# Mutations at a nanobody interface with TerB

The target is the tellurite resistance protein TerB, or possibly one domain of it. The binder is a 112-residue nanobody.

Target sequence: MYRKDLITAEIQKLAQVLARIMGLKLEGKLEAAEDLFRESLLKDFGITEDQLFLKQNDDFEALLTDFAFPAEKLEMLSQFLYPEFDPSQPSDKNEALAEKLNLIYQTLEVKHRIVSMTNLDRQKKVQQYLNS

Starting nanobody sequence: EVQLVESGGGLVQAGGSLRLSCVASGIGASLDNMAWYRQPPGNERDWVATITKEGTYYADSVKGRFTVSRDNAKNTLYLQMNSLEPEDTATYYCWDGGRSIWGQGTLVTVSS

Computed backbone of the complex, before any changes:
Amino acid sequence: MYRKDLITAEIQKLAQVLARIMGLKLEGKLEAAEDLFRESLLKDFGITEDQLFLKQNDDFEALLTDFAFPAEKLEMLSQFLYPEFDPSQPSDKNEALAEKLNLIYQTLEVKHRIVSMTNLDRQKKVQQYLNS
Amino acid sequence: EVQLVESGGGLVQAGGSLRLSCVASGIGASLDNMAWYRQPPGNERDWVATITKEGTYYADSVKGRFTVSRDNAKNTLYLQMNSLEPEDTATYYCWDGGRSIWGQGTLVTVSS
Repeated sequence: MYRKDLITAEIQKLAQVLARIMGLKLEGKLEAAEDLFRESLLKDFGITEDQLFLKQNDDFEALLTDFAFPAEKLEMLSQFLYPEFDPSQPSDKNEALAEKLNLIYQTLEVKHRIVSMTNLDRQKKVQQYLNS
Repeated sequence: EVQLVESGGGLVQAGGSLRLSCVASGIGASLDNMAWYRQPPGNERDWVATITKEGTYYADSVKGRFTVSRDNAKNTLYLQMNSLEPEDTATYYCWDGGRSIWGQGTLVTVSS
């Protein structure tokens, strides 16, 4: 009960941060959106851009295991990362992000038994990009 | 279940120093993604410092004065606070950023 109440409040705060990032992008304030994204990634998830874009998948999988995110927090992380993924533009950064997203969706499904239509659709797009 | 217990808070004069400790216990406890937050009286909880496997990171307001560290053998996270100012007065919380678990907090009061 205490832990569930604290997680619910954390997820609501993270949803507000995500909405703010997306709002900044819609306003064309891309640098501010990127700064807030990087800040939240570190402060709220303990993850650096290097861990997302430079580390190998095995290292990132170990990080997810060691951090032991609650299912709701891991799902929120996927919601933070997916808007940064652009399947129309090939790059090393985009490929690394797709690989990390794929690991997150697999973890949500296999370890946490979470299945949603949104995650299934996003996972398919990520996998199509990685297979192309 | 992982539990976090802070200690080391107290009353200190401006310009002084304190070291806070946070002991992590329980099955699966690790210090790989840990942070310090503080809640000044009547205000929201503010981020202070984070320690990960990649390094240490600080809020601008504490850079150069505060140092976060850990001793994995003792499962203990530390916050060394130097050159303390009255605006550092707050309840300080240890946070396991992975598991989203908070400690109970330890009060630091910096007198002018």

The target site combines helical residues, including R3, E10, L42 to F45, Q51, D66, F67 and K73, with loop residues G46, T48 and A68 to P70. Numbering runs sequentially along each chain and follows no antibody scheme. All structures and binding effects are computed, and only experiments could confirm them. Each trial mutates the parent sequence, meaning the best design up to that point.

## The CDR3 turn and CDR2

Trial 1 changes G to R at position 98 in CDR3, and predicted affinity falls sharply. The binder's G98 only grazes target residues F67 to P70 and K73, whereas the arginine variant has no reliable docking. A long, charged side chain may not fit here, or the loop may need the backbone freedom of glycine.

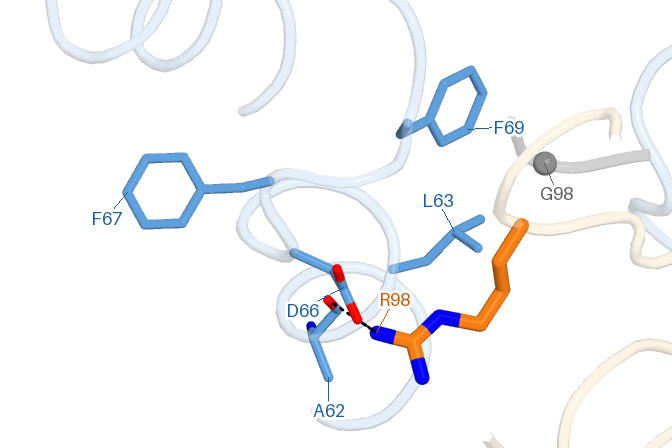
G to R at binder position 98, with the old residue in gray, the new one in orange and target residues L63, D66, F67 and F69 in blue. Here and below, any dashes link polar atoms that lie close in one sampled model; the text goes by what most predictions agree on, which may be fewer bonds.

In trial 2, Y to L at position 57 in CDR2 is predicted to weaken binding greatly. The tyrosine lies against target L42, and with leucine the nanobody cannot be placed with confidence. Leucine is hydrophobic too, so the reach or flat face of the ring probably matters.

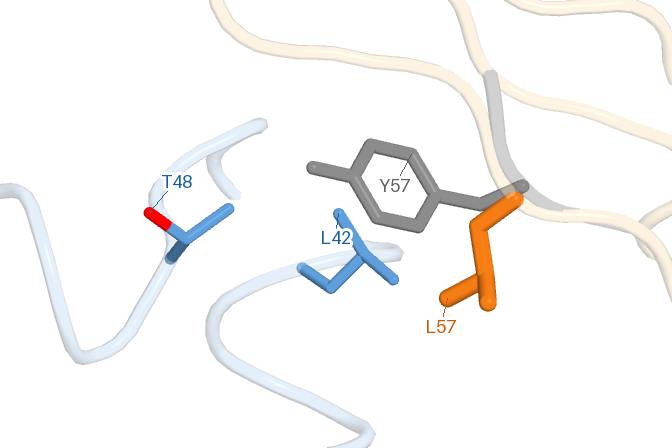
Y to L at position 57, overlaid on the parent's pose near target L42 and T48.

Trial 3 makes the mutation E to D at position 54 in CDR2, and the modelled interface improves markedly. Glutamate rests against target T48 and Q51 and forms a salt bridge with K55. Aspartate, one methylene shorter, instead forms a hydrogen bond with Q51. Elsewhere, target D66 loses its salt bridge with binder K53 and gains a hydrogen bond from binder S30. The shorter side chain may let the loops settle more favorably, despite the lost ion pairs. D54 enters the parent sequence.

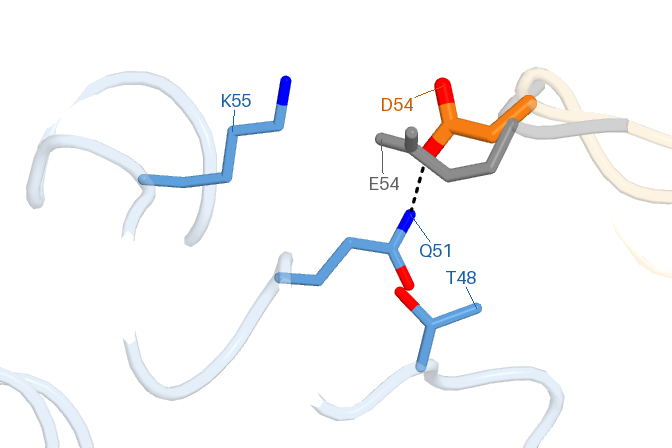
E to D at position 54, with target T48, Q51 and K55.

## CDR3, CDR1 and the target's phenylalanines

With G to P at position 98 in trial 4, the modelled interface deteriorates severely. Proline turns the faint contacts of glycine into close ones with target L63 and F69, but the surroundings rearrange. Binder N33 trades its hydrogen bond to the backbone of target F45 for bonds to Q51 and the G46 backbone, and binder Y37 bonds to the target's K43 backbone. Binder S30 loses its bond to target D66, while binder D32 no longer sits near that like charge. The rigid ring probably distorts the turn, at a cost the new contacts do not repay.

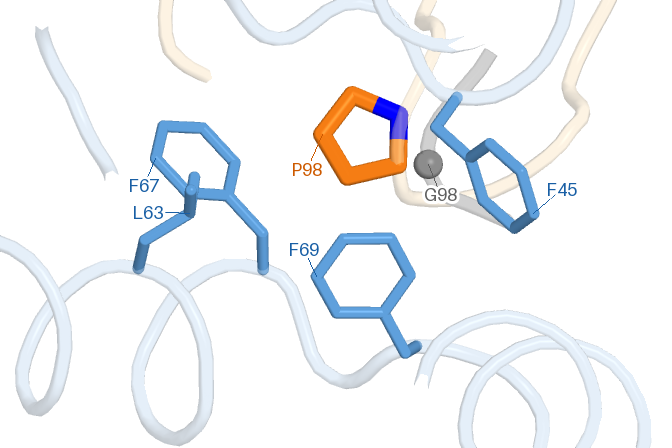
G to P at position 98, with target F45, L63, F67 and F69.

Trial 5, S to G at position 100 in CDR3, brings a large fall in predicted affinity. Serine forms hydrogen bonds with target E10 and K73, and the glycine variant yields no dependable complex. A hydroxyl can both donate and accept hydrogen bonds, which plausibly suits it to these oppositely charged partners.

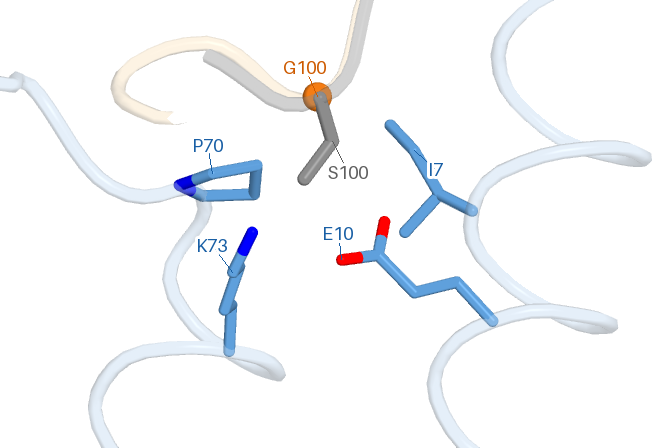
S to G at position 100, overlaid on the parent's pose near target E10, P70 and K73.

Changing N to D at position 33 in CDR1, in trial 6, is predicted to weaken binding substantially. Asparagine bonds to the backbone of target F45 and contacts the F67 side chain. With aspartate, the binding mode is uncertain. The two residues are similar in shape, so the likely causes are the loss of the amide hydrogen-bond donor and the arrival of a charge beside a nonpolar ring.

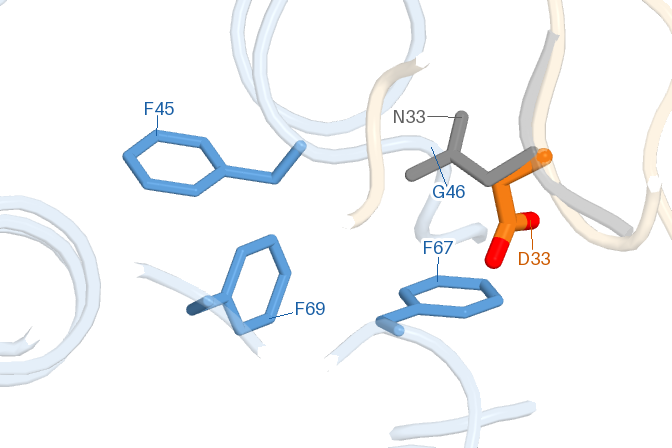
N to D at position 33, overlaid on the parent's pose near target F45, G46 and F67.

Trial 7 introduces G to Y at position 98, and predicted affinity drops steeply. The light contact of glycine with the target's F67 to P70 stretch gives way to an unreliable docking, even though aromatic partners lie nearby. Charged, cyclic and aromatic replacements all fare poorly, which points to a need for minimal bulk or a flexible backbone.

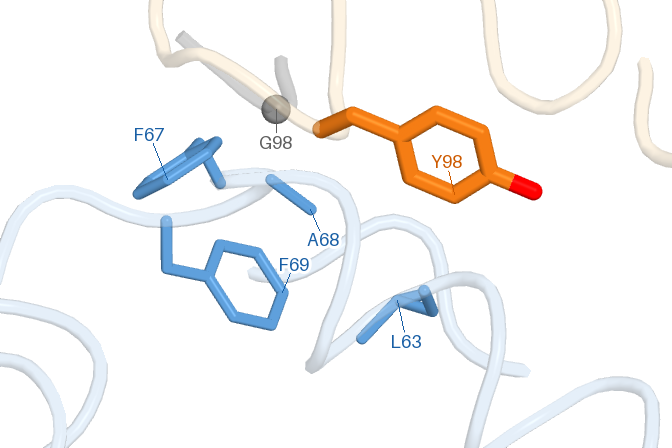
G to Y at position 98, with target L63, F67, A68 and F69.

## CDR2 and the surface from L42 to Q51

In trial 8, D to Y at position 54 makes the modelled interface deteriorate greatly. Aspartate bonds to target Q51, whereas the tyrosine variant has no trustworthy placement. Aspartate outranks both glutamate and tyrosine, suggesting that this polar spot suits a short side chain.

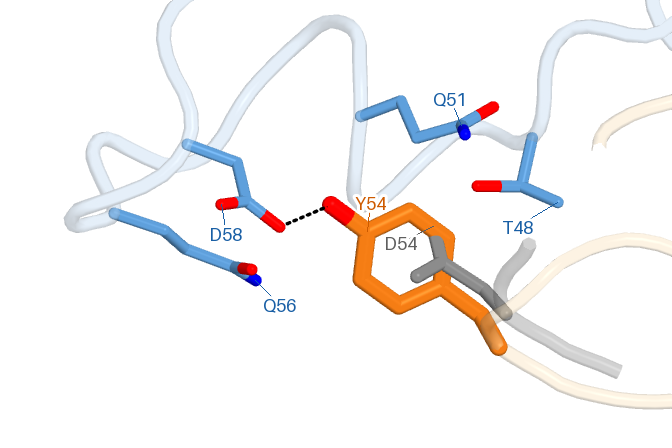
D to Y at position 54, with target T48, Q51, Q56 and D58.

Trial 9 changes T to I at position 52 in CDR2 and is predicted to strengthen binding. Both residues sit against target G46, and the hydrogen bond from binder D54 to target Q51 disappears, so the contacts alone do not explain the gain. Isoleucine keeps the branching of threonine while adding nonpolar surface, and may better cover the backbone that glycine leaves exposed. The result also suggests that the Q51 bond is dispensable. I52 joins D54 in the parent sequence.

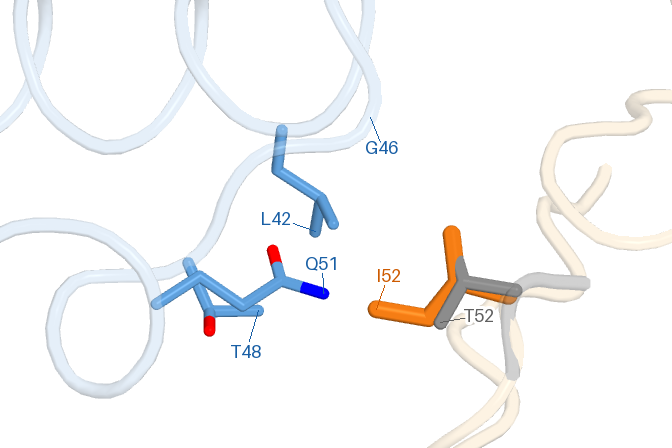
T to I at position 52, with target L42, G46, T48 and Q51.

Predicted affinity after Y to A at position 57, in trial 10, falls by a wide margin. The ring that meets target L42 shrinks to a methyl group, and no credible complex emerges. As with leucine, a smaller aliphatic side chain seems unable to stand in for tyrosine.

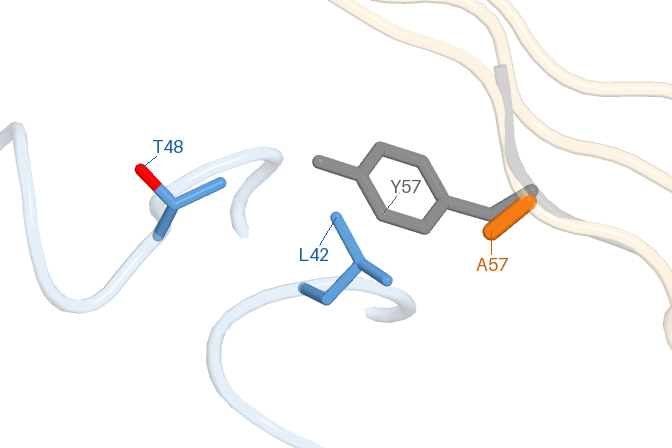
Y to A at position 57, overlaid on the parent's pose near target L42 and T48.

## CDR3 and the target's charged residues

Trial 11, S to P at position 100, is predicted to weaken binding considerably. Proline lacks the hydroxyl with which serine can engage target E10 and K73, and the variant's docking is uncertain. Flexible glycine and rigid proline both fare badly, making the missing hydroxyl the simplest shared explanation.

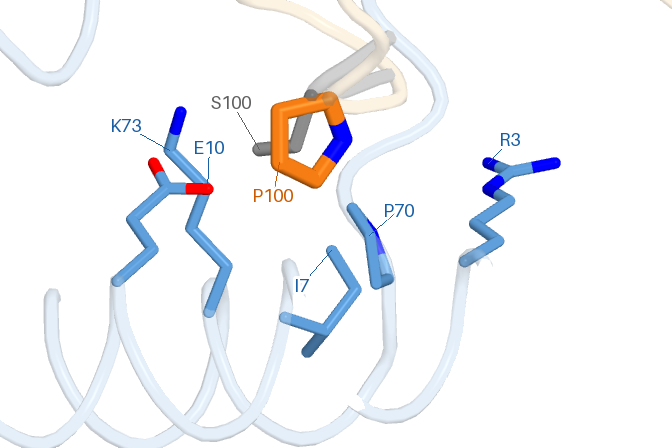
S to P at position 100, overlaid on the parent's pose near target E10, P70 and K73.

In trial 12, G to R at position 97 in CDR3 sends predicted affinity sharply down. The glycine backbone forms a hydrogen bond with target K73, while the arginine variant cannot be positioned reliably. Arginine retains those backbone atoms, but may crowd the interface and bring positive charge too near the lysine.

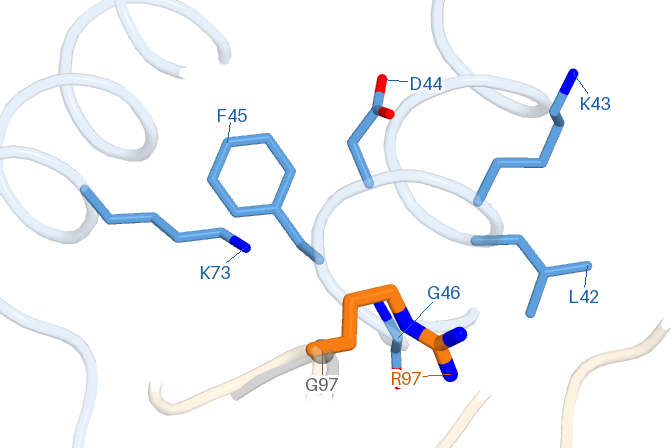
G to R at position 97, with target K43, D44, F45 and K73.

The mutation in trial 13 is R to L at position 99 in CDR3, and the modelled interface deteriorates badly. The backbone of R99 bonds to target R3 and to the F67 backbone, while its side chain bonds to the backbone of target D66. The residue also lies against target A68. Leucine gives no convincing binding mode. It cannot make the side-chain bond, which may help hold the loop in place for the backbone interactions.

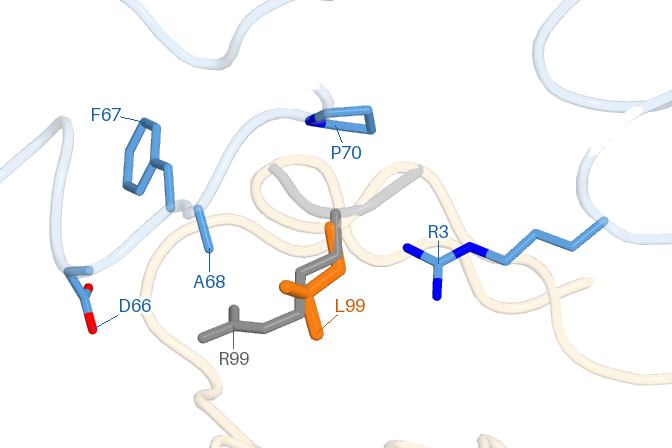
R to L at position 99, overlaid on the parent's pose near target R3, D66, F67 and A68.

## The aromatic residues beside L42 and D44

Trial 14 changes W to M at position 95 in CDR3, and predicted affinity falls, though more moderately. Tryptophan presses against target D44, whereas methionine only brushes target E10 and K73. The thin, flexible chain apparently cannot fill the space occupied by the broad indole ring.

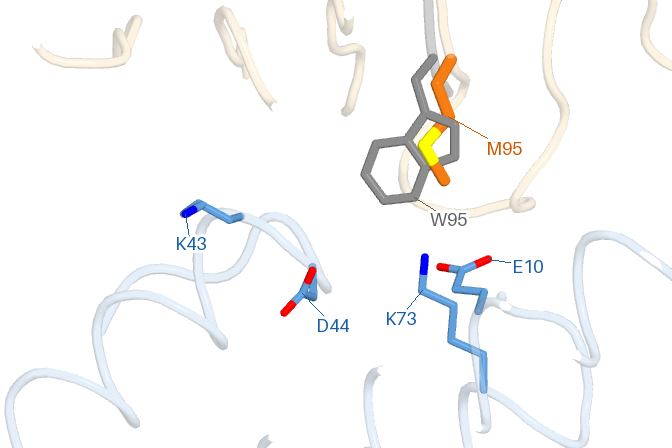
W to M at position 95, with target E10, K43, D44 and K73.

Trial 15 applies Y to L at position 57 to the parent sequence that now carries I52 and D54, and it is predicted to weaken binding greatly. Leucine contacts target L42, as tyrosine does, but the nanobody shifts and its W95 loses contact with target D44. Touching L42 thus appears insufficient, and the tyrosine ring may help set the orientation of the whole binder.

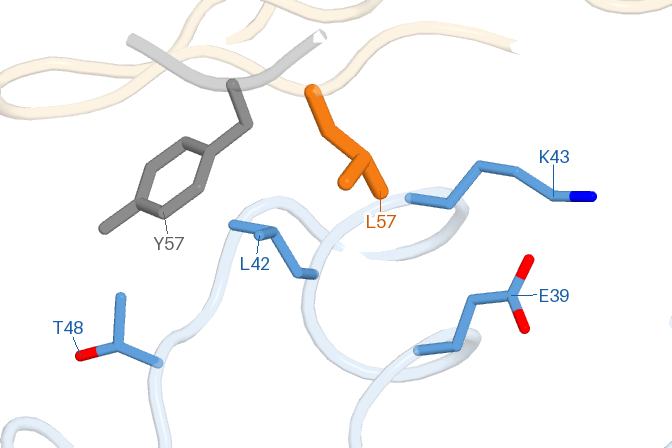
Y to L at position 57, with target E39, L42, K43 and T48.

## What the target favors

The best design overall comes from trial 9 and carries E to D at position 54 and T to I at position 52. Its interface is modelled with confidence, and its predicted affinity is far above that of the starting nanobody.

Final nanobody sequence: EVQLVESGGGLVQAGGSLRLSCVASGIGASLDNMAWYRQPPGNERDWVATIIKDGTYYADSVKGRFTVSRDNAKNTLYLQMNSLEPEDTATYYCWDGGRSIWGQGTLVTVSS

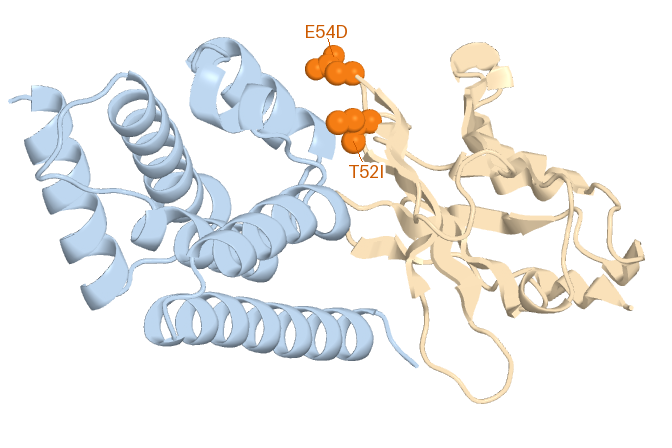
The final complex, with the target in pale blue, the binder in pale orange and the mutated side chains as orange spheres.

The predictions favor a CDR3 with small, flexible glycines at positions 97 and 98, a long hydrogen-bond donor at 99 to reach the target's D66 backbone, and a small hydroxyl side chain at 100 for target E10 and K73. They also favor the neutral amide of binder N33 beside target F45 and F67, and the aromatic rings of binder Y57 and W95 against target L42 and D44, respectively. In CDR2, they prefer a branched hydrophobic residue at 52 over target G46 and a short acidic one at 54. Binder S30, W47 and I101 contact target D66, K43 and R3, respectively, but their preferences are untested.

The changes to avoid, according to these predictions, are added bulk at binder positions 54, 97 or 98, proline at 98 or 100, a negative charge at 33, loss of the polar groups at 99 or 100, and smaller nonaromatic residues at 57 or 95.